Scientist: A lone tyrosine stands among the leucines and lysines at one end of this site, on a bacterial Stage 0 sporulation protein A homolog.

The target sequence is: MNILVMDDEEEICKIFINWLSAEGHKVKSVLTGREAIELVKNEYFNVAFLDIIMPGIPGNIVLEEIKKISPETKVVMITGKLMNDYLLNKLIQKGAYGCIQKPFGIEEIKETLV

The starting 73-residue minibinder is: QSNEAREKFEKLSPEEKEFYKDPSAWKKRLKELGLSDDDIEMIEIVAKEIDGEDPYYTIFSIVDFFEEKKRNQ

The predicted pose of the binder on its target:
Amino acid sequence: MNILVMDDEEEICKIFINWLSAEGHKVKSVLTGREAIELVKNEYFNVAFLDIIMPGIPGNIVLEEIKKISPETKVVMITGKLMNDYLLNKLIQKGAYGCIQKPFGIEEIKETLV
Amino acid sequence: QSNEAREKFEKLSPEEKEFYKDPSAWKKRLKELGLSDDDIEMIEIVAKEIDGEDPYYTIFSIVDFFEEKKRNQ
């Protein structure tokens, strides 16, 4: 699959690239929301992993913009701690496919791709 | 992108900075830019998680994004 990863922490991006590329996926990572939105305008991704807590444009805004540009892209939110049910429900209503909570391992990522 | 938005915010006049510290003001502007009440509620929640109780840097970044988007339509 073609996979986008958005996280301002380079080490998180490296983790996604390492695991997903080993599974045979094509992975691109960006460190900002503006870069993520621009990249989706120019190429198709099957899945996008978006960190919510980002300096600048947060991931919930990026989710809505990506779903407008590419409705078929599955967007999975990454959280640094458990969000309350209200916020999770709102992300799902805005088109999020699912959510992964930090810290996470390969199994959490693989479950979102099934 | 965080540093760029912070630099832009710091160049604002004192009056302009106060706009982003006033929830009634920036919420009204986001409504004018087309965001729903639900969108604005989410924005406030997420901004507070990023910047704390007075999240004006994140609010500025979001408003600036939508203002730029309007200018490019």

How do they meet?

Colleague: Binder helix 4 lies along that tyrosine, the target's Tyr86, and the neighboring Leu87 and Lys90. Helix 5 covers the target's Gly56 to Pro58 loop and reaches Arg34. Every structure and outcome here is computed, with nothing measured.

Scientist: What happens with p.Asp64Tyr and p.Phe65Leu in the binder?

Colleague: Computed binding holds level, so the baseline stays. Tyr64 gives up the salt bridge to target Arg34. Leu65 keeps only target Ile57, whereas phenylalanine also reached Arg34, Ile37, Ile61 and Glu65. New contacts elsewhere may compensate.

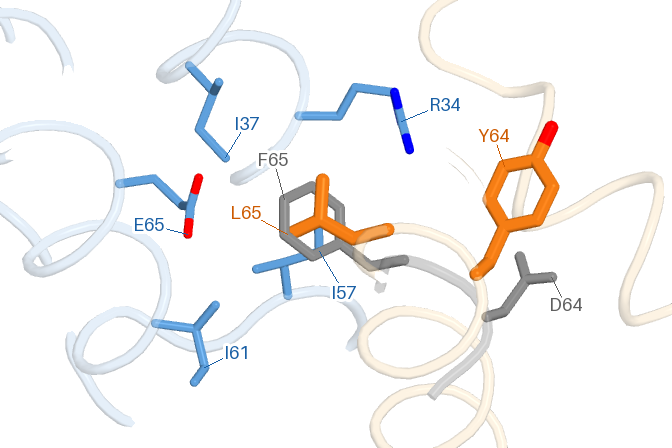
Binder p.Phe65Leu and p.Asp64Tyr beside target Arg34, Ile37 and Ile57, with old side chains gray, new ones orange and target residues blue. Throughout, dashed lines are the polar contacts of just the one model drawn; some don't hold up in repeat predictions, and the text doesn't count them.

Scientist: And p.Asp39Ser with p.Asp64Glu?

Colleague: Computed binding goes up, and both mutations enter the baseline. Binder Asp39 paired with target Lys94 but sat near the like-charged target Glu64. Serine hydrogen-bonds to both, plausibly relieving repulsion. The binder's new Glu64 only grazes target Arg34, which points toward serine as the cause without isolating it.

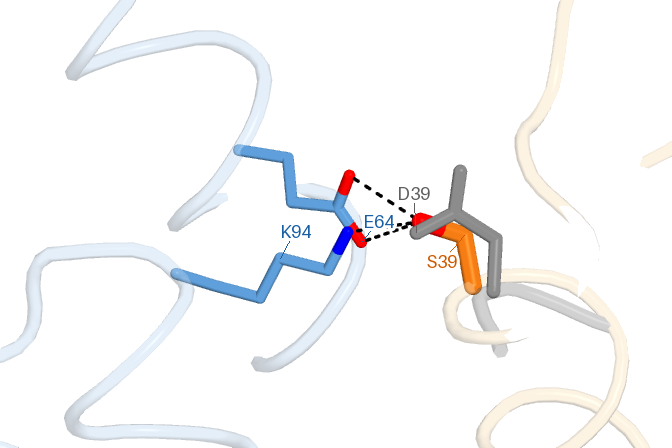
Binder p.Asp39Ser with target Glu64 and Lys94.

Scientist: What about p.Ile43Val and p.Val46Ile?

Colleague: Up goes computed binding, making this the baseline. Val43 still meets target Ile61, and Ile46 keeps target Ile52, Pro58 and Asn60, while binder Met42 gains target Leu91. Shifting bulk along helix 4 may improve the hydrophobic fit.

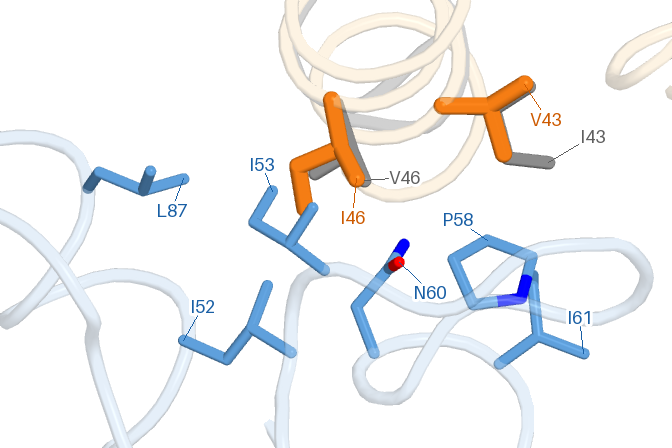
Binder p.Val46Ile and p.Ile43Val near target Ile52, Pro58, Asn60 and Ile61.

Scientist: Suppose we take p.Ser61Ala and p.Ile62Ala?

Colleague: Computed binding is about the same, and neither is kept. Ala61 rests on target Gly56 as serine did. Ala62 retains target Pro58 but loses Ile61. Binder Val43 now reaches that proline too, perhaps offsetting the lost bulk.

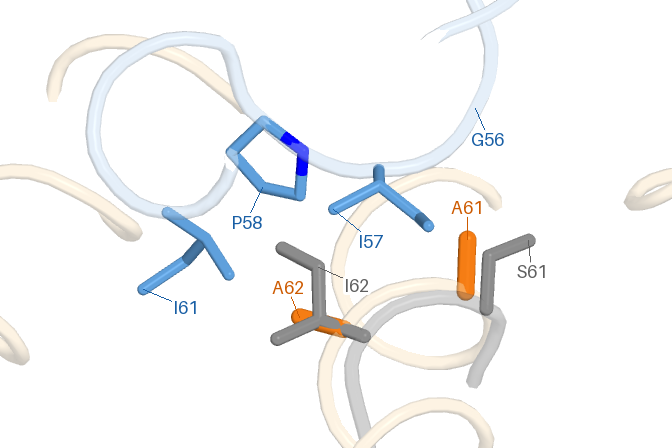
Binder p.Ile62Ala and p.Ser61Ala beside target Gly56, Pro58 and Ile61.

Scientist: How do p.Glu41Gln and p.Val43Leu fare?

Colleague: Computed binding goes down sharply. Gln41 preserves the hydrogen bond to target Tyr86 but no longer lies against it, and Leu43 trades target Ile61 for Pro58. Leucine's different branching may fit poorly, though either mutation could be responsible.

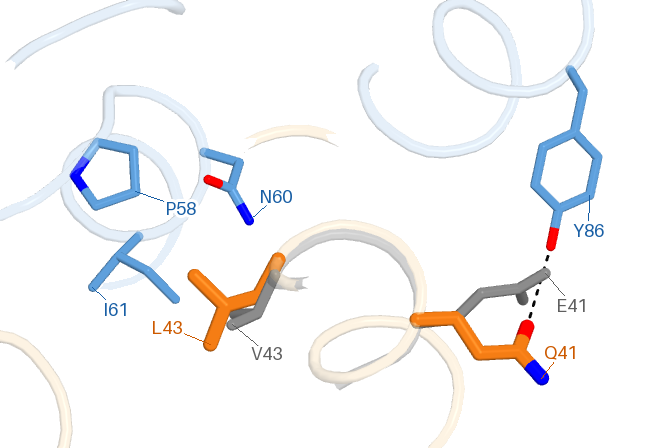
Binder p.Val43Leu and p.Glu41Gln with target Pro58, Ile61 and Tyr86.

Scientist: What comes of p.Ile50Ser and p.Glu68Asp?

Colleague: They send computed binding down. Binder Ile50 nestled against target Ile53, which the small, polar serine hardly reaches. Asp68 maintains the salt bridge to target Arg34, so lost hydrophobic contact seems the likelier cause.

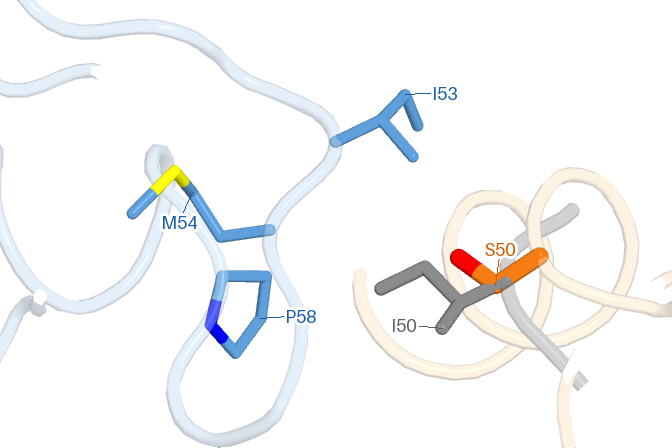
Binder p.Ile50Ser near target Ile53, Met54 and Pro58.

Scientist: And p.Ser2Ile with p.Ser61Thr?

Colleague: Computed binding goes down. Binder residues 2 and 61 keep their respective partners, target Pro55 and Gly56, while binder Phe65 loses target Arg34. Threonine's branch might crowd the glycine backbone, but the contacts don't settle it.

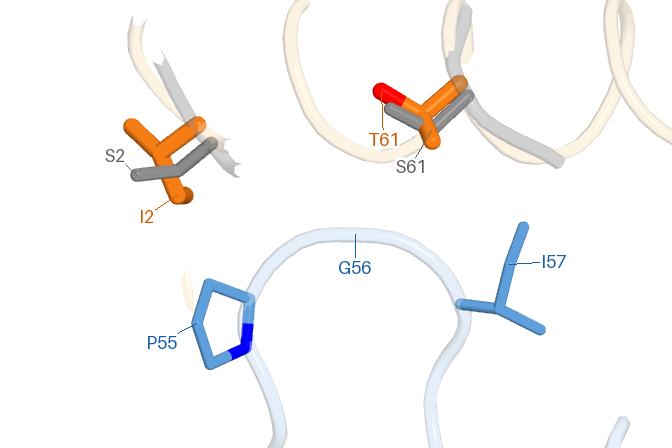
Binder p.Ser61Thr and p.Ser2Ile beside target Pro55, Gly56 and Ile57.

Scientist: What do p.Met42Tyr and p.Phe65Asp do?

Colleague: Computed binding goes far down, and the binder can't be placed reliably. Its Met42 had fitted among target Leu87, Lys90, Leu91 and Lys94, where a rigid ring may be awkward. Aspartate would put charge beside target Ile37 and Ile57, formerly covered by Phe65. Both explanations are inferences.

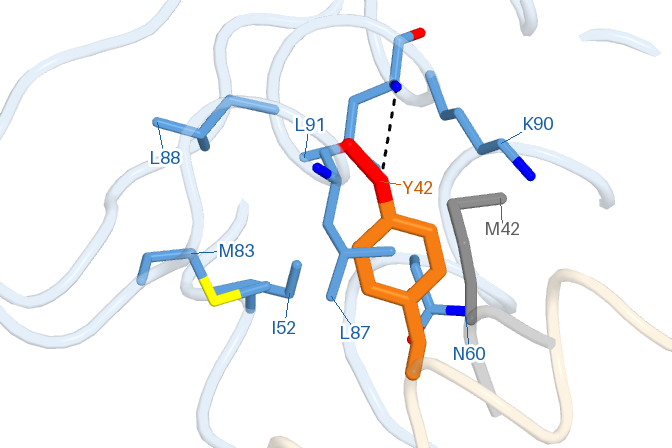
Binder p.Met42Tyr among target Leu87, Lys90 and Leu91.

Scientist: How about p.Ile62Val and p.Glu64Leu?

Colleague: Computed binding scarcely moves, so the baseline stands. Val62 keeps target Pro58 and releases Ile61, as alanine did. Leu64, like glutamate, merely brushes target Arg34. Both positions appear forgiving.

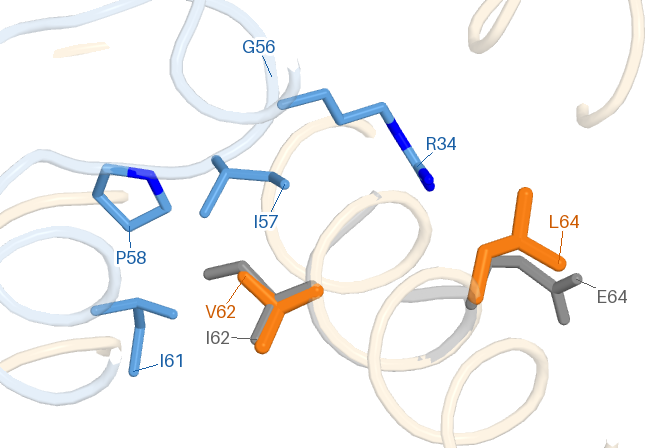
Binder p.Ile62Val and p.Glu64Leu near target Arg34, Pro58 and Ile61.

Scientist: What follows from p.Gln1Thr and p.Asp38Asn?

Colleague: Down goes computed binding. Thr1 loses glutamine's contact with target Thr32. Asn38 touches target Lys94, but replaces the salt bridge to Lys90 with a hydrogen bond. Negative charge probably suits this lysine-rich edge, even though binder Glu41 picks up a bridge to Lys90.

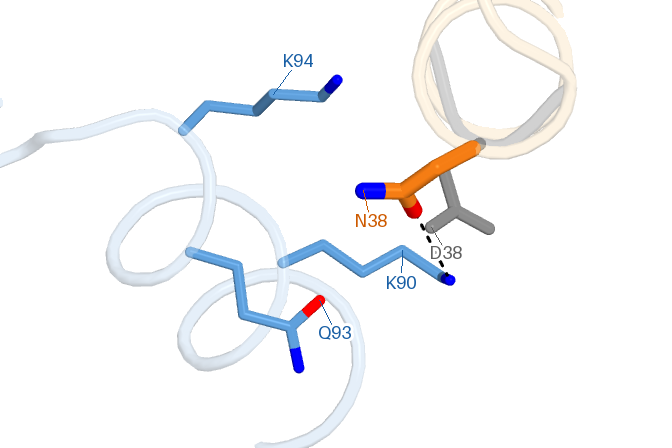
Binder p.Asp38Asn with target Lys90, Gln93 and Lys94.

Scientist: And p.Val43Phe with p.Glu64His?

Colleague: Computed binding goes down steeply. Phe43 touches target Asn60 as well as Ile61, while His64 remains marginal to target Arg34. Since position 64 has tolerated varied side chains, I suspect the ring at 43. With the leucine result, this suggests a preference there for valine or isoleucine, which branch close to the backbone.

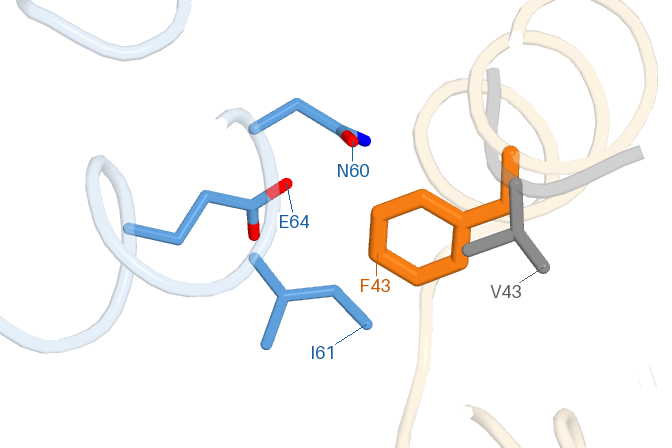
Binder p.Val43Phe beside target Asn60, Ile61 and Glu64.

Scientist: What about p.Pro55Arg and p.Ser61Ala?

Colleague: Computed binding goes up, and the pair joins the baseline. Binder residue 55 has no lasting target contact before or after, and Ala61 stays on target Gly56. Elsewhere, binder Met42, Ile45 and Ile46 gain target Asn60, Tyr86 and Ile53, respectively, while Phe65 loses Arg34. Helix 5 may settle differently, but neither mutation can claim the credit: Ala61 earlier accompanied no gain alongside Ala62.

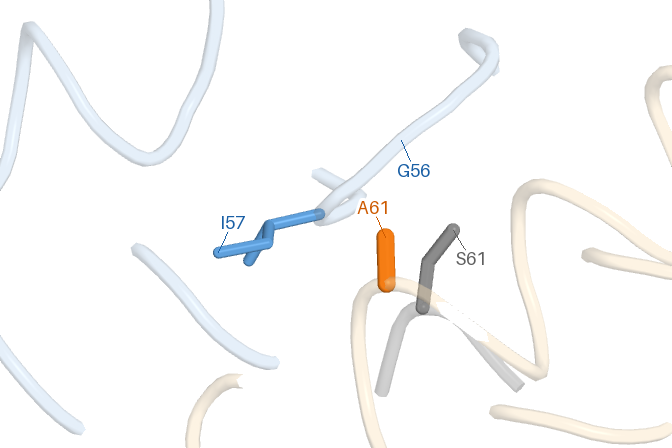
Binder p.Ser61Ala against target Gly56 and Ile57.

Scientist: Where do p.Ser2Gly and p.Ile50Leu leave us?

Colleague: With computed binding essentially unchanged, and the same baseline. Gly2 remains peripheral, skimming target Thr32. Leu50 retains target Ile53 and adds Met54 and Pro55. Given the serine result, hydrophobic character may matter more than exact shape at 50.

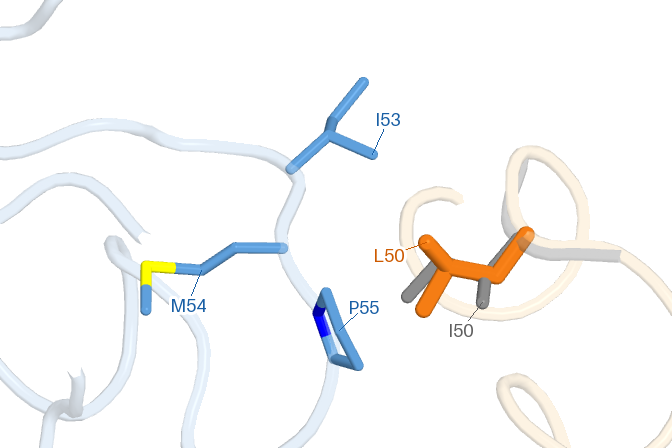
Binder p.Ile50Leu with target Ile53, Met54 and Pro55.

Scientist: And p.Glu41Tyr with p.Phe65Asp?

Colleague: Computed binding goes down heavily, leaving no dependable model of the complex. The baseline has Glu41 hydrogen-bonded to target Tyr86, and Phe65 against target Ile37, Ile57 and Glu65. Both designs containing Asp65 lose their placement, suggesting that an acid is unwelcome beside those isoleucines and that glutamate, although Tyr41 may contribute.

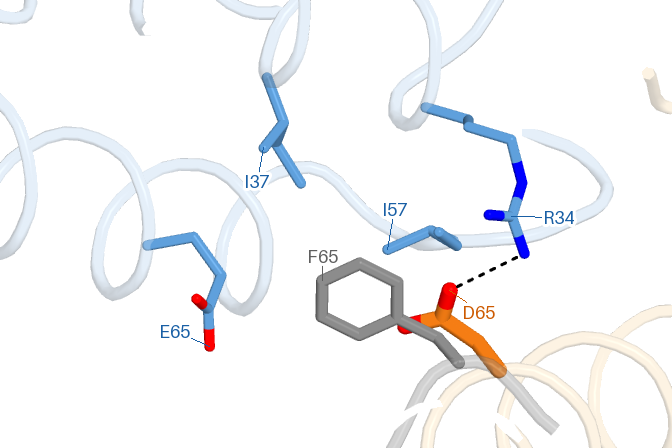
Binder p.Phe65Asp near target Arg34, Ile37, Ile57 and Glu65.

Scientist: How do p.Ser2Phe and p.Glu10Lys compare?

Colleague: Computed binding stays about level, and neither is adopted. Binder Ser2 only skimmed target Thr32 and Glu35, and neither Phe2 nor residue 10, with either charge, engages the target consistently. Helix 1 seems to contribute little directly.

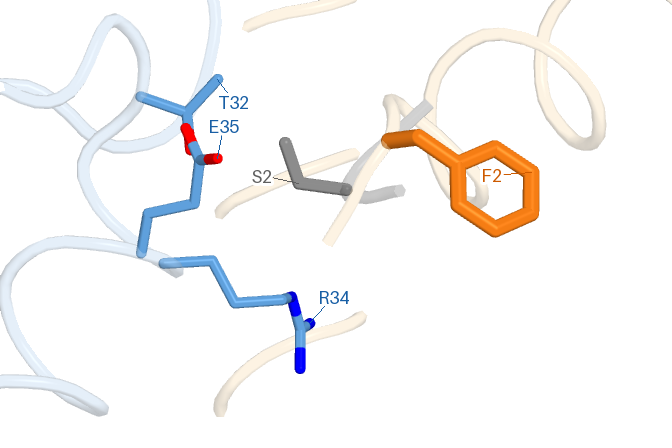
Binder p.Ser2Phe near target Thr32, Arg34 and Glu35.

Scientist: What happens with p.Thr58Gln and p.Phe66His?

Colleague: They take computed binding a long way down. Gln58 keeps threonine's hydrogen bond to the target's Gly56 backbone, adds another to the Met54 backbone and touches Pro58. His66 still meets target Ile61, but is more polar than phenylalanine. Meanwhile binder Ile46, Ile50 and Asp54 lose target Pro58, Ile53 and Pro55, respectively, so disturbed packing may outweigh the added bond.

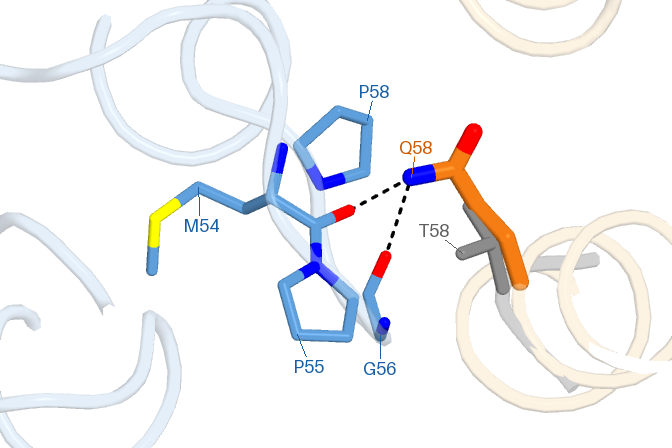
Binder p.Thr58Gln beside target Met54, Pro55, Gly56 and Pro58.

Scientist: Which design comes out best overall?

Colleague: The one carrying p.Asp39Ser, p.Ile43Val, p.Val46Ile, p.Pro55Arg, p.Ser61Ala and p.Asp64Glu. Its computed binding is far above the start, with a confidently predicted interface.

Its sequence is: QSNEAREKFEKLSPEEKEFYKDPSAWKKRLKELGLSDDSIEMVEIIAKEIDGEDRYYTIFAIVEFFEEKKRNQ

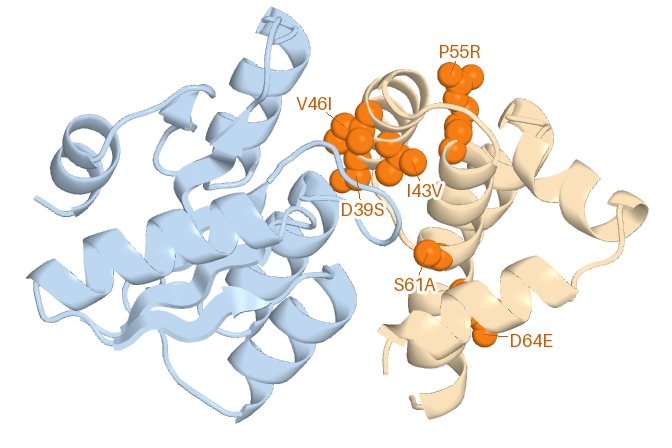
The whole final complex, with the target pale blue, the binder pale orange and side chains differing from the start as orange spheres.

Scientist: So what does this target want from a binder?

Colleague: The predictions favor a closely fitted hydrophobic center, though paired mutations leave individual roles uncertain. That means flexible Met42 by target Leu87 and Leu91, compact Val43 on target Ile61, and Ile46 by target Ile52 and Pro58. They favor isoleucine or leucine at 50 against target Ile53, and hydrophobic residues at 65 and 66 over the target's isoleucines. Along the target's Gly56, small Ala61 and backbone-bonding Thr58 suit the models.

Around the rim, they favor Asp38 facing target Lys90, neutral Ser39 by target Glu64, Glu41 on target Tyr86, and Glu68 opposite target Arg34. Binder positions 2, 62 and 64 look more permissive. The predictions argue most strongly against aspartate at 65 and leucine or phenylalanine at 43, and more tentatively against tyrosine at 42 or polar replacements at 50 and 66.